A tyrosine on a helix of the target, the AraC effector-binding domain-containing protein from Thalassotalea marina, lay against several CDR3 side chains of the starting nanobody. All structures and outcomes here reflect a prediction model's reading of the interface, and none was measured in a laboratory.

Target sequence: MPIEQEKFTVSIINLPDIQVATLRHIGDPNNVMTTVGKFIEWRRQYHTPPSVSDTYNLLYADPDDVEPQDYQFDICAQTDQPIENQDYGVFTQKIAGGRYAMLKFTGPDSQLSYPLSYLYGTWLEQQGHELRDAPCVIKRIKMFPDVPHHLTEIEILLPIN

Starting nanobody, numbered sequentially like the target: QVQLQESGGGLVQAGGSLRLSCAASGSISRFFFMGWYRQAPGKQRELVAVIRGTNALYADSVKGRFTISRDNAKNTVYLQMDSLRPEDTAVYYCNALELGPSPRLYWGQGTQVTVSS

Computed backbone of the complex, before any changes:
Amino acid sequence: MPIEQEKFTVSIINLPDIQVATLRHIGDPNNVMTTVGKFIEWRRQYHTPPSVSDTYNLLYADPDDVEPQDYQFDICAQTDQPIENQDYGVFTQKIAGGRYAMLKFTGPDSQLSYPLSYLYGTWLEQQGHELRDAPCVIKRIKMFPDVPHHLTEIEILLPIN
Amino acid sequence: QVQLQESGGGLVQAGGSLRLSCAASGSISRFFFMGWYRQAPGKQRELVAVIRGTNALYADSVKGRFTISRDNAKNTVYLQMDSLRPEDTAVYYCNALELGPSPRLYWGQGTQVTVSS
């Protein structure tokens, strides 16, 4: 019995299309916190705080893995309505619906390689599922500073066929 | 296309050491993580270690004996294996996760490690 399988519970779920308000950072990773701060202010002004709007990230790249000018980081908030005002550069996009493998993970983002290595390297092969041509999605459930980093909770959503 | 090539395997006596290397080549971005799995005869492939940036995670069975490290400039991952035991005998595979709009996990072809008593 593989030890990794007993440490993680993976569910297969079906999601609808999720409409998200997005602030996209393109460029030097050292400026990401400015973009994060801008989005937090937008959420406060437009009444989309995490308590009423789910928070998502799309996993495109690690900042160490690309040239600074090519780095992209999408900060997303679920919204029921299209964005009417783009003063902050916030735009609407969709996280495509369909089948997802979902893994709940408690711990800091510095440890994400463990659940991701399990999903991509062990779970997919053992279960025989195929990846969709779409990015991996992180749903943020409990976030710093509301909880300490070691108690941060996420759902890792791996799009599958 | 990305190719991963392991090296450094071989025969070693119990208590000995080996250092595995895995180099990525081809039309590649840098990887989100790189890691090592192993498969002993008749067993399922199991995670040994994974590294993202400077953050390393280890299987309980190898903590304190194995060290994973990464040279991002060379897209190379290493596994230093100390205090080797016969139970460490396996084919060792490296892997690397490329993130992006279409994530992909790449695997090497494996290198044999045999630990004699």

That tyrosine, Y120, met binder L97, P103 and L105. The binder's framework engaged the same helical region, while its CDRs also reached the target loop spanning L59 to V66.

## Candidate 1

F31W with G100S was predicted to leave binding essentially unchanged. In CDR1, W31 only grazed target D65, as F31 had. In CDR3, S100 kept the backbone hydrogen bond to target Y60 and added side-chain contact, but framework Y37 lost its hydrogen bond to target T122. The starting design remained the running best.

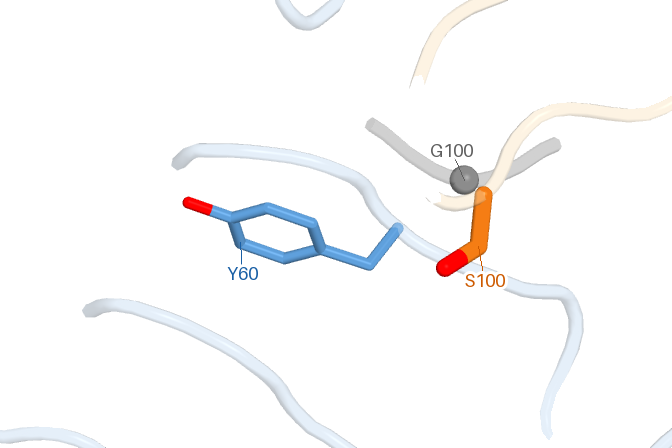
G100S beside target Y60, with the old side chain gray, the new one orange and target residues blue. In every panel, a dashed line is a polar contact in that particular model; the description keeps to bonds found in a majority of the models.

## Candidate 2

The CDR2 pair N55S and L57I had no appreciable effect on predicted stability and was not kept. S55 gave up a marginal contact with target S110, while I57 retained target Y114 and also reached S113. The bond between binder Y37 and target T122 again disappeared.

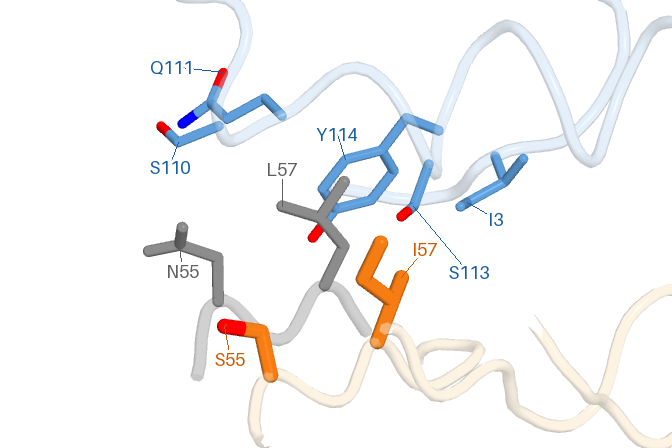
L57I and N55S near target S110, S113 and Y114.

## Candidate 3

F32L with F33D was predicted to destabilize the complex severely, and no reliable pose emerged. These CDR1 phenylalanines had both rested against target L116, with F32 also touching D62 and F33 touching S117. Shrinking one and charging the other probably spoiled this hydrophobic cover.

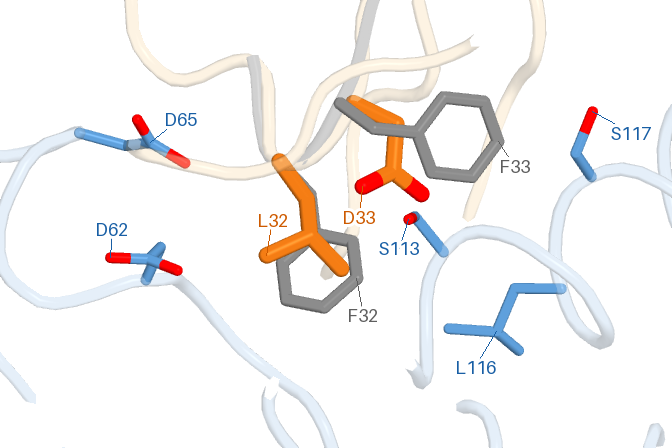
F32L and F33D, overlaid on the earlier pose, near target D62, L116 and S117.

## Candidate 4

Together, F31I, F32L and L57Y were predicted to diminish binding. The binder's placement became uncertain, obscuring any new contacts. Removing the ring beside target L116 or enlarging the residue against target Y114 could each have contributed.

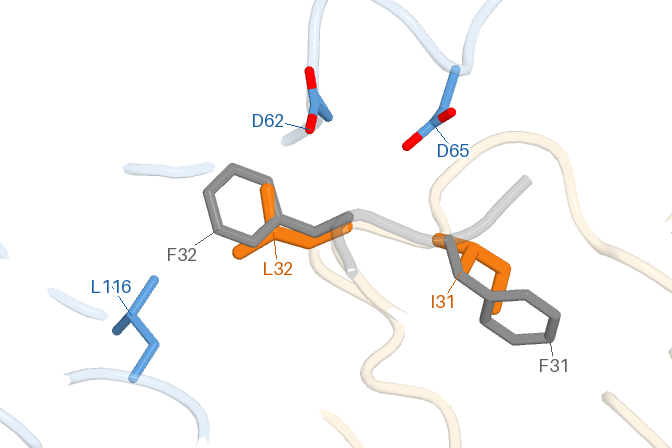
F32L and F31I near target D62, D65 and L116.

## Candidate 5

S29D with F33T was predicted to destabilize the complex, leaving its geometry unresolved. Binder S29 had been close to target D65, where another acid might be repelled, and threonine offered less nonpolar surface than F33 had presented to target L116.

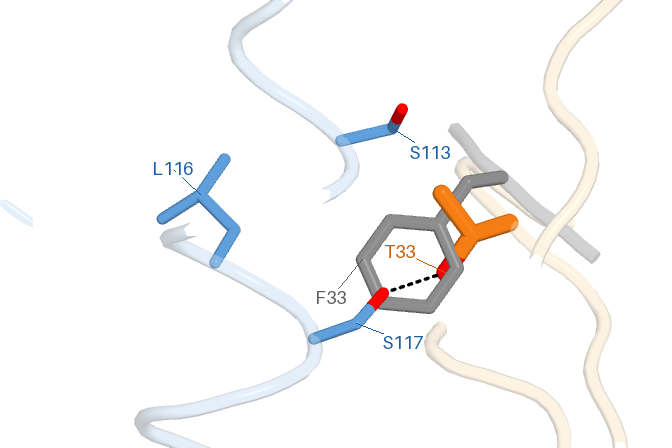
F33T near target S113, L116 and S117.

## Candidate 6

Combining R30E, F31V and F33W diminished predicted binding. Binder R30 had skirted target D64, D65 and V66, an acidic stretch presumably ill suited to glutamate. Tryptophan may also have been too large for the space beside target L116, although no dependable pose showed this.

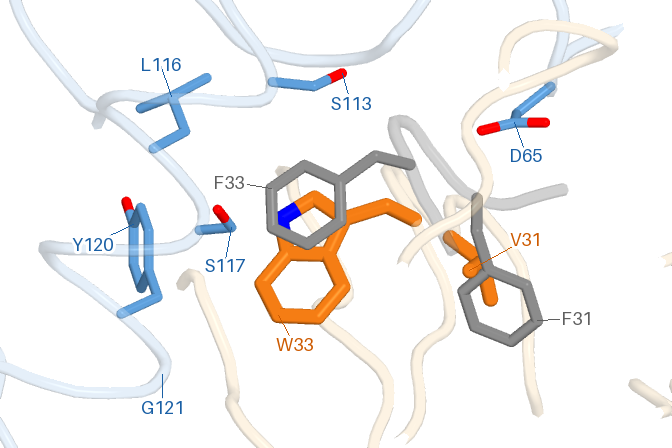
F33W and F31V near target D65, L116 and S117.

## Candidate 7

F31W, F33Y and L99Y were predicted to diminish binding sharply, and the binder could not be placed with confidence. F31W had been tolerated in candidate 1, so suspicion fell on the tyrosines. One added a hydroxyl near target L116; the other put a bulky ring where CDR3's L99 had fitted against target L59, Y60 and A61.

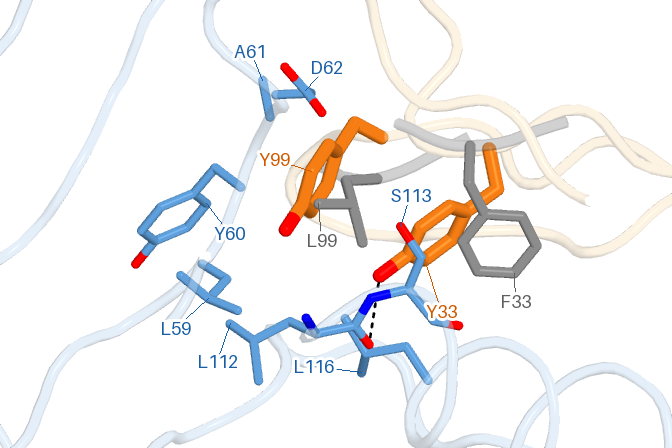
L99Y and F33Y near target L59, Y60, A61 and L116.

## Candidate 8

A large predicted destabilization followed R30L with G100M. No trustworthy pose resulted. Leucine removed a positive charge near the target's acidic loop, and methionine may have crowded the backbone pairing with target Y60, which glycine and serine had both allowed.

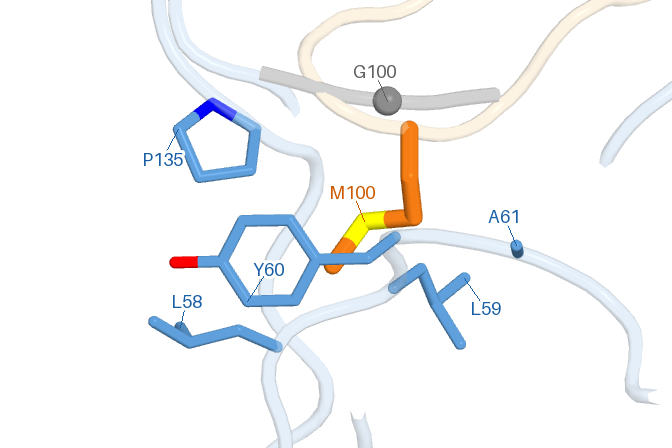
G100M, overlaid on the earlier pose, near target L59, Y60 and P135.

## Candidate 9

F32L with L57M was predicted to destabilize the complex. The original side chains had met target D62, L116 and Y114, but the new contacts were indeterminate. Every candidate carrying F32L had fared worse, suggesting that the ring mattered, although this substitution was never tested alone.

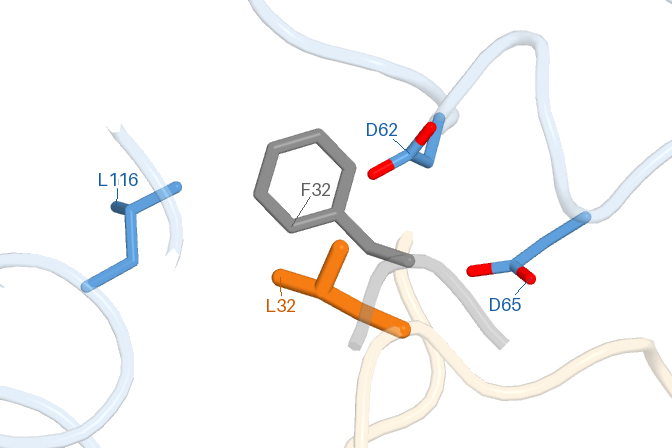
F32L near target D62, D65 and L116.

## Candidate 10

The CDR3 substitutions P101W and P103I were predicted to diminish binding. Binder P101 had touched target Y60, and P103 had nestled against target Y120 and P135. The pose became uncertain, perhaps because larger, less constrained residues altered the loop's shape.

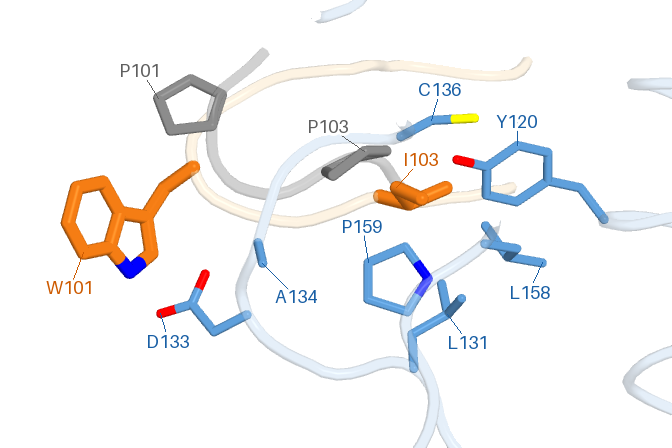
P103I and P101W, overlaid on the earlier pose, near target Y120, D133 and A134.

## Candidate 11

With L57N, L99F and G100P, the complex was predicted to be less stable, and no firm pose was found. Asparagine placed a polar group where leucine had met target Y114, and position 99 again received a ring. Proline, lacking an amide hydrogen, may have disrupted backbone pairing with target Y60.

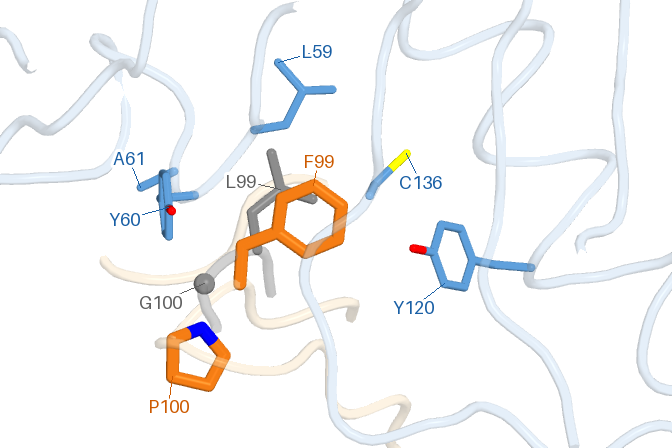
L99F and G100P near target L59, Y60 and A61.

## Candidate 12

S29N, R30N and L99I were predicted to boost binding, giving a new running best. Whereas R30 had only brushed the target loop, N30 hydrogen-bonded to the backbone of Y60 and D62 and lay against A61 and V66; its short amide apparently suited that exposed backbone. I99 kept leucine's contacts and added target D62, while N29 stayed peripheral. Binder F32 also gained target L112, and G100 formed a backbone bond with target L59. No substitution could be credited individually.

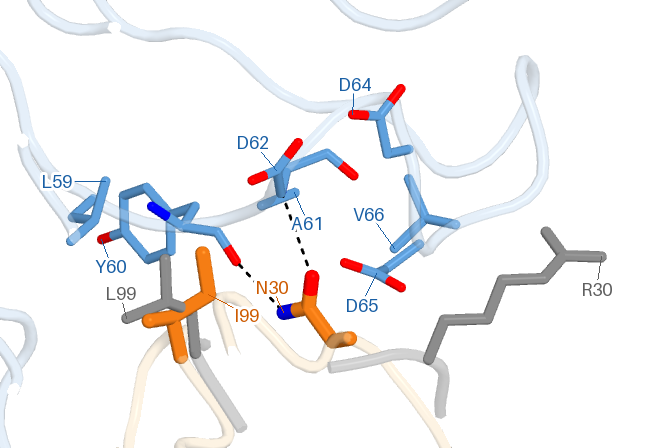
R30N and L99I near target Y60, A61, D62 and V66.

## Candidate 13

Adding F31L and P101A was predicted to stabilize the complex further, and both were carried forward. Unlike the loosely engaged F31, L31 lay against target D65 and hydrogen-bonded to it through its own backbone. A101 kept the backbone bond that proline had made with target A134 in the running best, but lost target Y60. Binder N30 also lost its bonds to the target backbone, so the contacts did not clearly explain the gain.

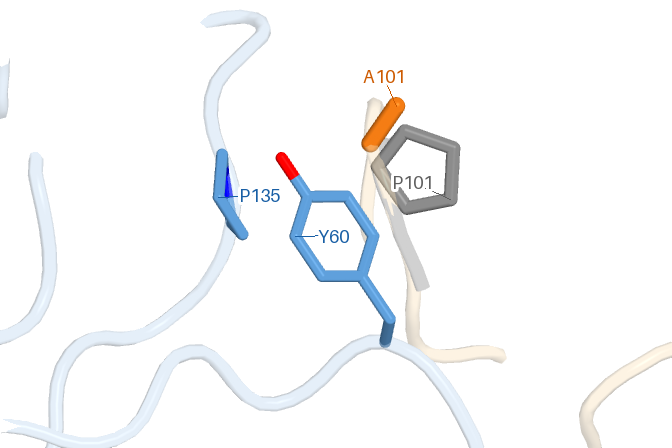
P101A near target Y60 and P135.

## Candidate 14

R52W with G53F was predicted to diminish binding drastically and was discarded. In CDR2, R52 had formed a salt bridge with target D62 and a hydrogen bond to the backbone of D109. Tryptophan could not supply that charge, and phenylalanine added bulk near target D64. Either might explain the absence of a credible pose.

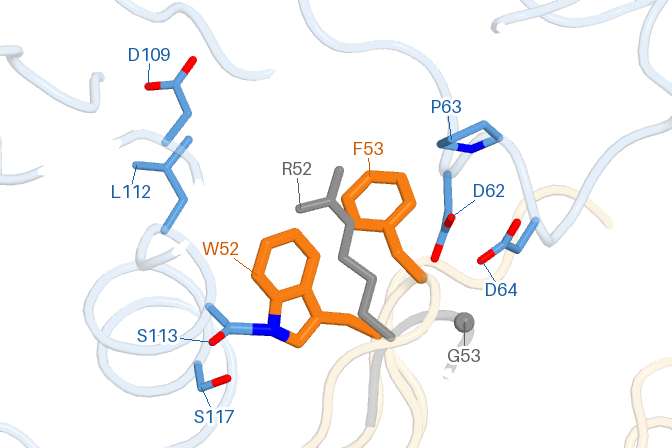
R52W and G53F near target D62, D64 and D109.

## Candidate 15

L57P with S102R was predicted to boost binding and became the running best. P57 preserved the contact with target Y114. R102 formed a salt bridge with target D133, which serine had only grazed in the preceding best, a plausible source of the gain. Binder N30 regained its bonds to the target backbone, while N55 lost one to the backbone of target S110.

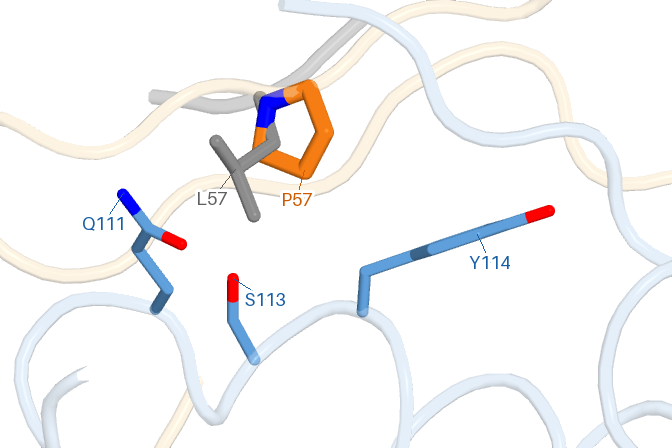
L57P near target Q111, S113 and Y114.

## Final design and target preferences

Candidate 15 was the best overall, carrying S29N, R30N, F31L, L57P, L99I, P101A and S102R. It was predicted to bind far better than the starting design, with a confidently modelled interface.

Final sequence: QVQLQESGGGLVQAGGSLRLSCAASGSINNLFFMGWYRQAPGKQRELVAVIRGTNAPYADSVKGRFTISRDNAKNTVYLQMDSLRPEDTAVYYCNALEIGARPRLYWGQGTQVTVSS

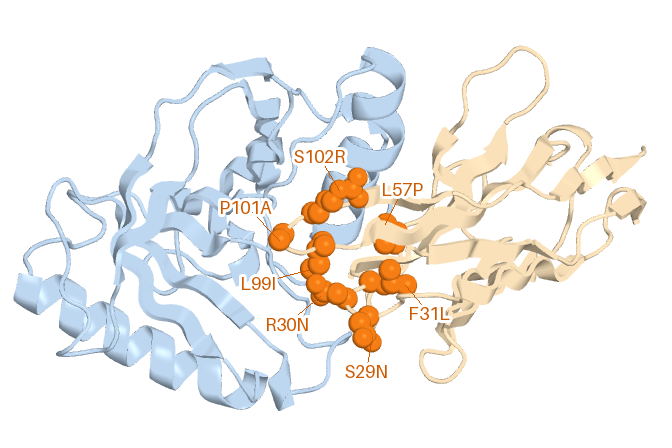
The final complex, with the target pale blue, the binder pale orange and side chains differing from the start as orange spheres.

The predictions favored nonpolar cover for the target's helical face: binder F32 and F33 over L116, proline or a branched aliphatic residue at 57 against Y114, and L97, P103 and L105 around Y120. Along the target loop, they favored asparagine at binder position 30, an aliphatic residue at 99 and small residues at 100 and 101 that allowed backbone pairing.

Target acids were matched by arginines: R52 with D62, R102 with D133, and the unvaried framework R45 and R70 with E125 and D65. Framework Y37 and Q44 added hydrogen bonds to target T122 and Q126.

The predictions disfavored replacing F32, F33 or R52, placing acids in CDR1, and putting rings or long side chains at positions 99 to 101 in place of the original residues. Because substitutions always came in groups, these position-specific preferences remained inferences.